Designing an antibody against an Immunity protein 40 domain-containing protein

A tryptophan in a loop is the landmark of this site on an Immunity protein 40 domain-containing protein from Bacteroidales. The binder is an antibody Fv. Every structure and outcome here comes from computation, with nothing measured in a lab.

Target: MEIEKAIKETGINRYYSLKDLYGYENDTFVFPKEEAIKIINFLREDFFPVTGLSLWILNGNDCKVGCAWWHCDEIENENPYSHLKRSCDTAIKYIEDITDDSQKDNFLWEIDFSRMKA

Starting design: VH: QVQLVQSGAEVKKPGASVKVSCKASGYTFDDYAINWVRQATGQGLEWMGGMNLLLDTTGYAQKFQGRVTMTTNTAISTAYMELSSLRSEDTAVYYCVRHTLLRTPSGRRPFLDPWGQGTLVTVSS VL: QSVLTQPPSASGTPGQRVTISCSGSSSNLASSLVSWYQQLPGTAPKLLIYSNNNRLSGVPDRFSGSKSGTSASLAIGGLQSEDEADYYCAALEYTLNTWGVFGGGTRLTVL

Co-folded model of the target and the binder:
Amino acid sequence: MEIEKAIKETGINRYYSLKDLYGYENDTFVFPKEEAIKIINFLREDFFPVTGLSLWILNGNDCKVGCAWWHCDEIENENPYSHLKRSCDTAIKYIEDITDDSQKDNFLWEIDFSRMKA
Amino acid sequence: QVQLVQSGAEVKKPGASVKVSCKASGYTFDDYAINWVRQATGQGLEWMGGMNLLLDTTGYAQKFQGRVTMTTNTAISTAYMELSSLRSEDTAVYYCVRHTLLRTPSGRRPFLDPWGQGTLVTVSS
Amino acid sequence: QSVLTQPPSASGTPGQRVTISCSGSSSNLASSLVSWYQQLPGTAPKLLIYSNNNRLSGVPDRFSGSKSGTSASLAIGGLQSEDEADYYCAALEYTLNTWGVFGGGTRLTVL
């Protein structure tokens, strides 16, 4: 639900539905580098820490999960706003570090996130 | 059925090199990472290095920098680990292991599975 | 330093609950995902627990994992003689997506 809101509010028009591509029962959306960063910035401002990233590789009409991942769980006793900032900032840095310009359109990012705890 | 099958045991003299092979089957070899882990007799597991074939990156543990080379032949879905300037303390079982992702309710999480059967390398004079 | 510390040995009698600890630092364990491996004599390690507390399909439910701060634990309830093995924790780090660090291992003896 919240990911569809993020897509709408950011106005991105380039993204892929894994349900549409592979018939997954749950909608999962994956985003190229620029669109993923826009989604993460929206999540930061709406108080949703980014808890995980997974890479998908687009090759023509075929899209396969890659062996590249990142996670950012809460650290015990961490201030929730600190986790929000750390998760979003390091998620963007990871996407930028992994995605060369030659791969910016073929590397698609699955973004896991949660509502910030009060 | 995902499998990693390694080359057979080797006996080497100090100063020599060894190259252990690891043939993969049951999955798309180029889409995953391969790690190499060794275990000396009666000792714990020690990560040596790994290759992420998807990202075309290679990383070596600092202890093995300069002595280890990890390569692949993607046409036959085979990874190789070569360790040079062998010493008696390099006597160990050498494992290859696939690094993969498993979907969970909380997202995709990494783990090391499957492991190859291991290759005993004995270094003695 | 990337070191995970485990007790070198542990023991129990059949039916008891045994825990094996794994201690690290804020740089290697607190921010990482922990896995646990069982190694029977003469065999390759076998994955039991991934992502701190998730049991791999086919692993008996008497095995459980937990993580708090810079520590992780493997618990084995209803101890059985076939549980006699070496147990290793591992912390997976994202820096290269291709590596991790292992604990030194704990030899569990079933008395």

Numbering runs sequentially along each chain, without an antibody scheme. Binder residues are marked heavy or light, and all others belong to the target, including that tryptophan, W69. Each variant is built on and compared with the reference, the best design so far.

1. Heavy H99Q in CDR-H3 is paired with light Y94E in CDR-L3. The histidine packs against C67 and hydrogen-bonds to W69, while the tyrosine rests on W70. The pair is favored by the calculation and becomes the reference. Heavy Q99 only grazes the target, but light E94 lies against W69 and hydrogen-bonds to H71, including its backbone. Heavy S106 and heavy R109 also reach the backbone of T51. The added polar contacts may explain the gain, though neither mutation can be credited alone.

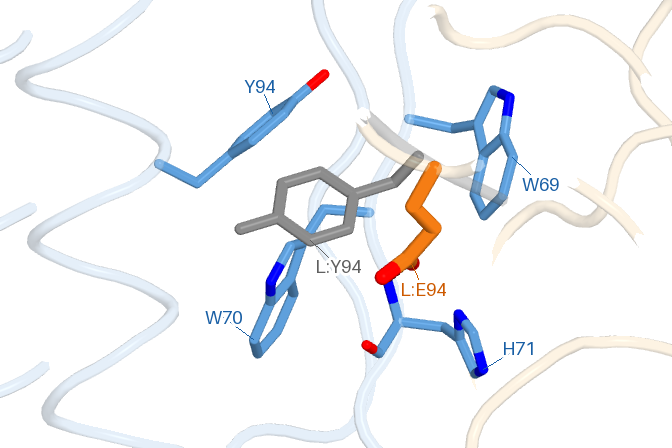
Light Y94E is shown with the target's W69, W70, H71 and Y94, the old side chain in gray, the new one in orange and target residues in blue. Throughout, dashed lines are the polar contacts of just the one model drawn; the discussion ignores those that don't recur across predictions.

2. Heavy R108K changes a CDR-H3 arginine that hydrogen-bonds to Y24, packs against S54 and forms a salt bridge with E110. This variant is a far poorer predicted binder, and the model cannot place it with confidence. Lysine keeps the charge, so arginine's reach and its flat, hydrogen-bonding guanidinium group probably matter too.

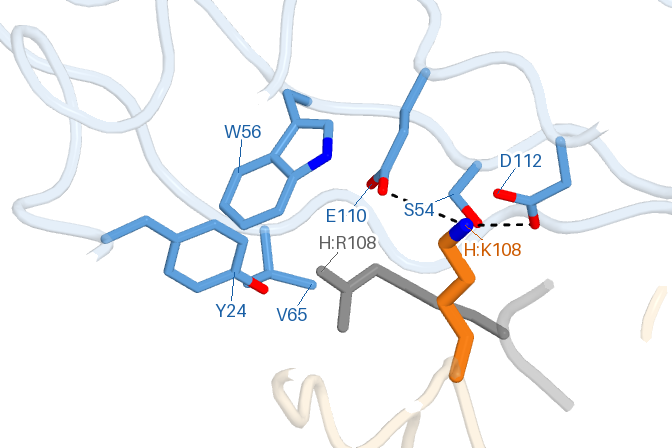
Heavy R108K is shown with the target's Y24, S54, W56, V65, E110 and D112.

3. Heavy Q99Y replaces the glutamine that just brushes C67 and W69. The calculation disfavors it. The tyrosine packs against C67 and hydrogen-bonds to W69, much as the original histidine does, but heavy D31 and heavy Y32 lose C67, and heavy L55 loses A68. A bulky ring here seems to make its contacts at its neighbors' expense.

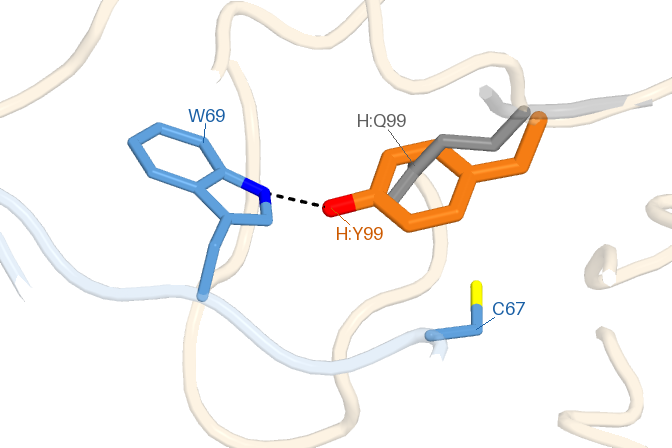
Heavy Q99Y is shown with the target's C67 and W69.

4. Heavy L54F alters a CDR-H2 leucine that lies against I57, G66 and C67. The result is a better predicted binder and the new reference. Phenylalanine keeps those contacts and extends over L55, K64, V65 and A68. Heavy R108 gains a hydrogen bond to S54 and packing on V65, although heavy Y32 leaves C67. A broad ring likely covers this mostly nonpolar patch more fully than leucine can.

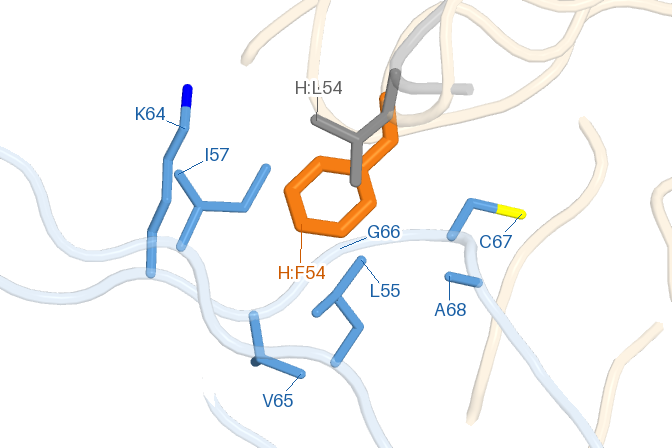
Heavy L54F is shown with the target's L55, I57 and K64 through A68.

5. Heavy R108H returns to the arginine, which now hydrogen-bonds to S54, packs against S54 and V65, and pairs with E110. The variant is strongly disfavored by the calculation. Histidine packs against S54, W56 and V65 but makes neither the hydrogen bond nor the salt bridge, and the backbone bond between heavy D31 and C67 also goes. Short and mostly neutral, histidine appears unable to supply arginine's polar contacts.

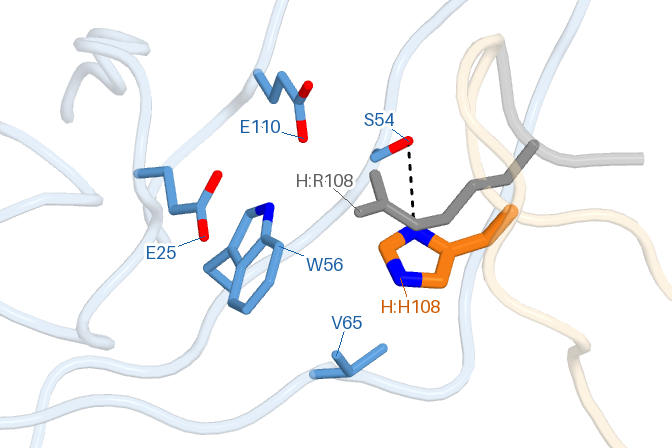
Heavy R108H is shown with the target's E25, S54, W56, V65 and E110.

6. Heavy P110D changes a CDR-H3 proline that sits against W69. A much poorer predicted binder results, with no reliable placement on the target. Plausibly, a carboxylate is a poor substitute for a nonpolar ring beside the indole, and the loop may also need proline's rigidity.

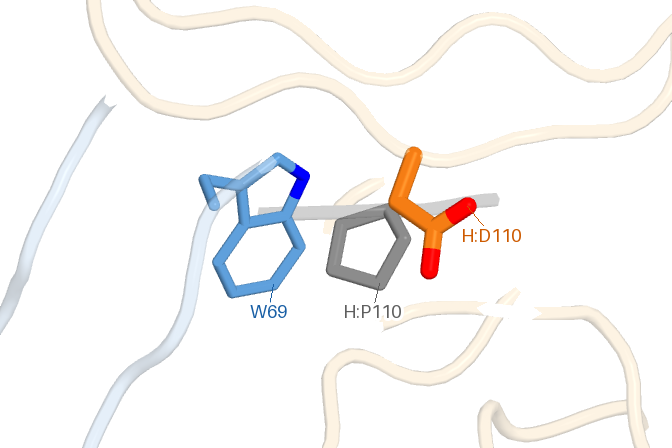
Heavy P110D is shown with the target's W69.

7. Heavy F54M replaces the ring that spans L55, I57 and K64 through A68. The calculation disfavors this by a wide margin. Methionine reaches only I57, G66 and C67. Heavy D31 loses its backbone bond to C67, and heavy R103 its salt bridge with D112. Being hydrophobic is apparently not enough, since a slender, flexible chain covers less of the patch.

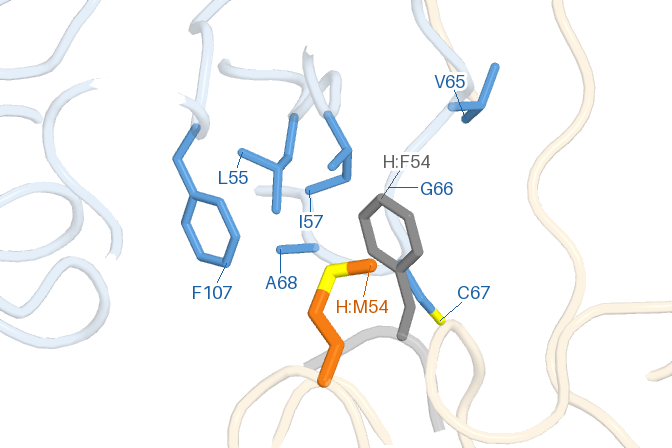
Heavy F54M is shown with the target's L55, I57, V65 through A68, and F107.

8. Heavy A33H enlarges a CDR-H1 alanine that makes only marginal contact with C67. The variant is a far poorer predicted binder. Histidine packs against C67 and hydrogen-bonds to its backbone, but heavy D31 loses both its own bond to that backbone and a salt bridge with K64, while heavy F54 leaves L55. The larger side chain probably crowds this part of the interface.

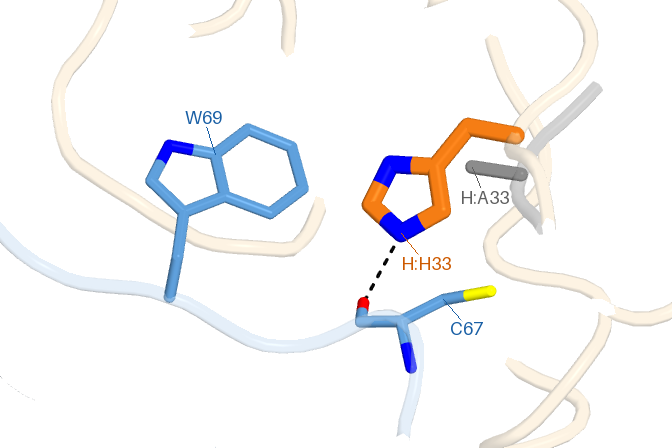
Heavy A33H is shown with the target's C67 and W69.

9. Heavy F54I comes with light S31P in CDR-L1. The phenylalanine covers the patch around I57, and the serine packs against I75 and makes a backbone hydrogen bond with H71. Together they are disfavored by the calculation. Isoleucine touches only I57 and G66, proline keeps the H71 bond but loses I75, and heavy D31 again lets go of the C67 backbone. Reduced coverage at heavy 54 would fit the methionine result, but the proline may contribute too.

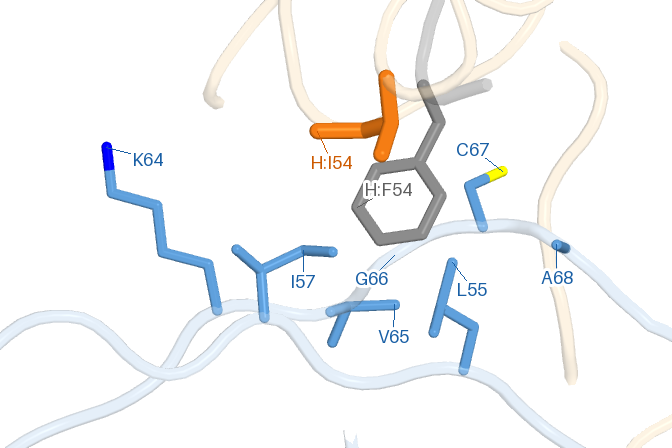
Heavy F54I is shown with the target's L55, I57 and K64 through A68.

10. Heavy Q99L changes the glutamine, which in the current reference packs against C67. This is a better predicted binder, and it takes over as the reference. Leucine packs against W69 instead, light E94 gains a hydrogen bond to H71, and heavy F54 gives up K64. A medium-sized nonpolar side chain likely suits the indole without the crowding inferred for tyrosine.

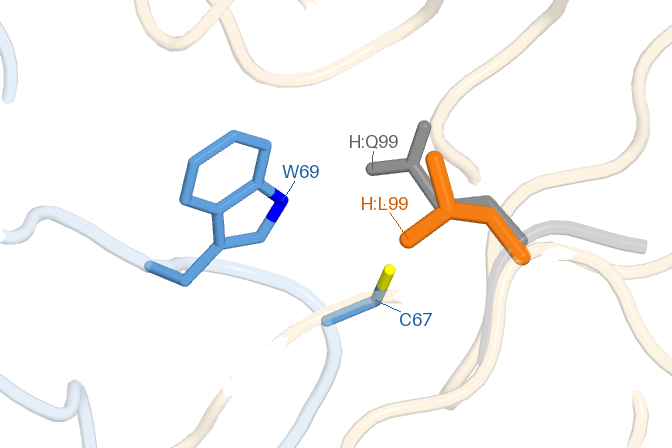
Heavy Q99L is shown with the target's C67 and W69.

11. Heavy D31Y in CDR-H1 is combined with light N97L in CDR-L3. The aspartate packs against K64, forms a salt bridge with it and bonds backbone to backbone with C67. The asparagine lies against W69 and hydrogen-bonds to its backbone and to the target's Y94. The calculation disfavors the combination. Tyrosine keeps the packing and backbone bond but not the salt bridge, leucine scarcely reaches its partners, and heavy S106 loses a backbone bond to G52. Both mutations remove polar contacts, so either could be responsible.

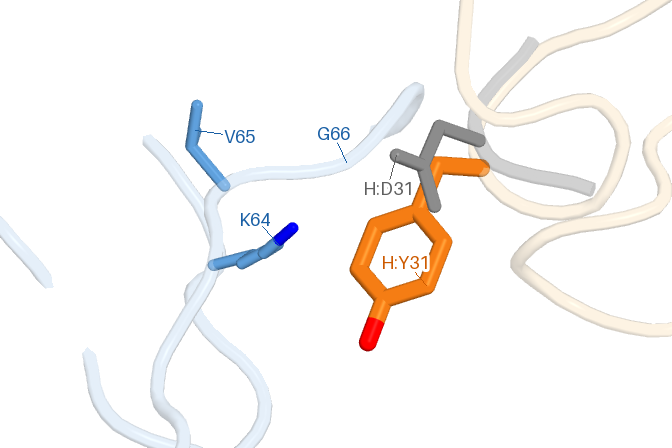
Heavy D31Y is shown with the target's K64, V65 and G66.

12. Heavy R103K changes a CDR-H3 arginine that forms salt bridges with E110 and D112. The calculation is essentially indifferent, and the reference stays. Lysine pairs with E110 but not D112, which suggests that a positive charge is sufficient here, unlike at heavy 108.

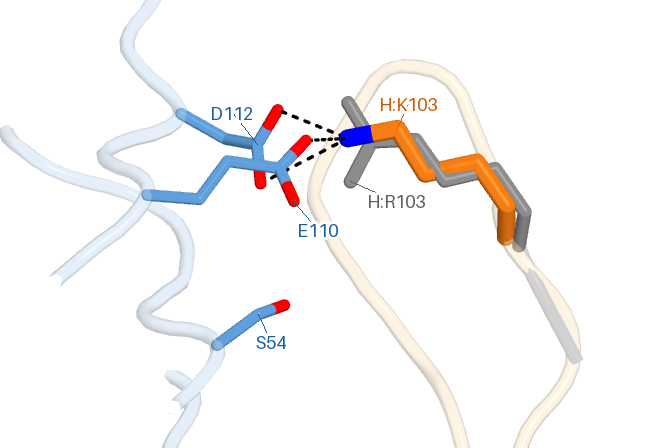
Heavy R103K is shown with the target's S54, E110 and D112.

13. Light L33I alters a CDR-L1 leucine that rests on H71. Predicted binding is about the same, so leucine is retained. Isoleucine makes the same contact, and the branching of the side chain seems to matter little.

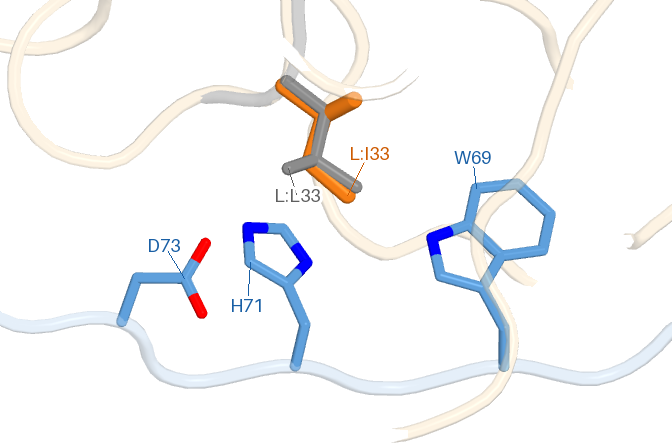
Light L33I is shown with the target's W69, H71 and D73.

14. Heavy G107S adds a side chain to a CDR-H3 glycine that only skims D112. It is heavily disfavored by the calculation. Serine also barely meets D112, but heavy S106 loses its backbone bonds to T51 and G52, and heavy R103 loses D112. Glycine may permit a backbone turn that positions these neighbors.

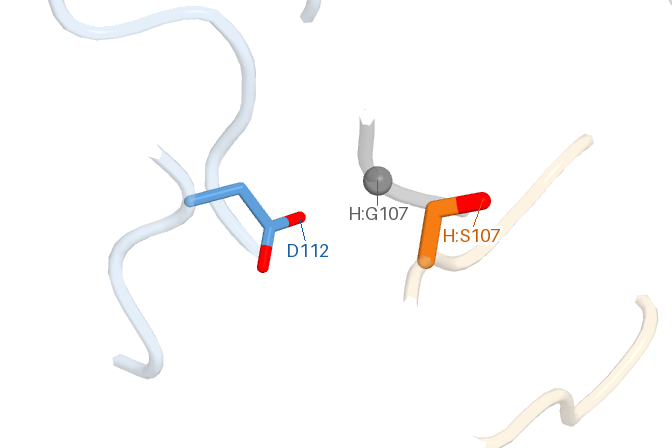
Heavy G107S is shown with the target's D112.

The best design overall is variant 10, carrying heavy L54F, heavy H99L and light Y94E. It is a far better predicted binder than the start, with a confidently modelled interface.

Final design: VH: QVQLVQSGAEVKKPGASVKVSCKASGYTFDDYAINWVRQATGQGLEWMGGMNLFLDTTGYAQKFQGRVTMTTNTAISTAYMELSSLRSEDTAVYYCVRLTLLRTPSGRRPFLDPWGQGTLVTVSS VL: QSVLTQPPSASGTPGQRVTISCSGSSSNLASSLVSWYQQLPGTAPKLLIYSNNNRLSGVPDRFSGSKSGTSASLAIGGLQSEDEADYYCAALEETLNTWGVFGGGTRLTVL

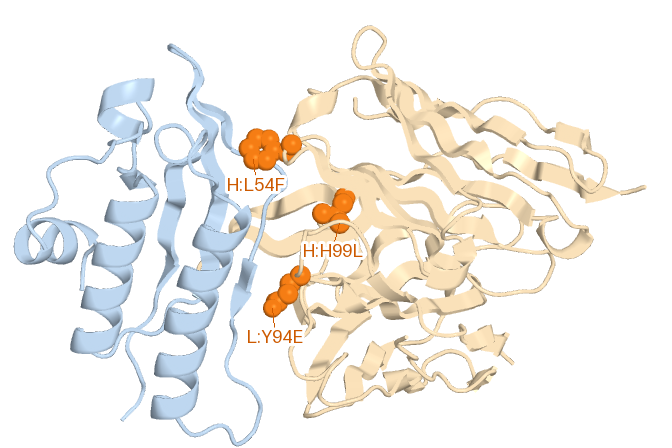
The final complex is shown with the target in pale blue, the binder in pale orange and the side chains that differ from the start as orange spheres.

For this target, the predictions favor an aromatic ring at heavy 54 over the patch around I57, leucine at heavy 99 and proline at heavy 110 against W69, and arginine at heavy 108 reaching S54 and E110. They also favor keeping glycine at heavy 107 and alanine at heavy 33. Heavy 103 accepts arginine or lysine, and light 33 leucine or isoleucine. Light E94 at H71, heavy D31 at K64 and light N97 at W69 supply polar contacts in the best model, though none is tested alone. The changes to avoid are aliphatic side chains at heavy 54, substitutes for the arginine at heavy 108, a carboxylate at heavy 110, and bulky rings at heavy 33 or 99, which gain contacts with C67 but appear to cost heavy D31 its backbone bond there.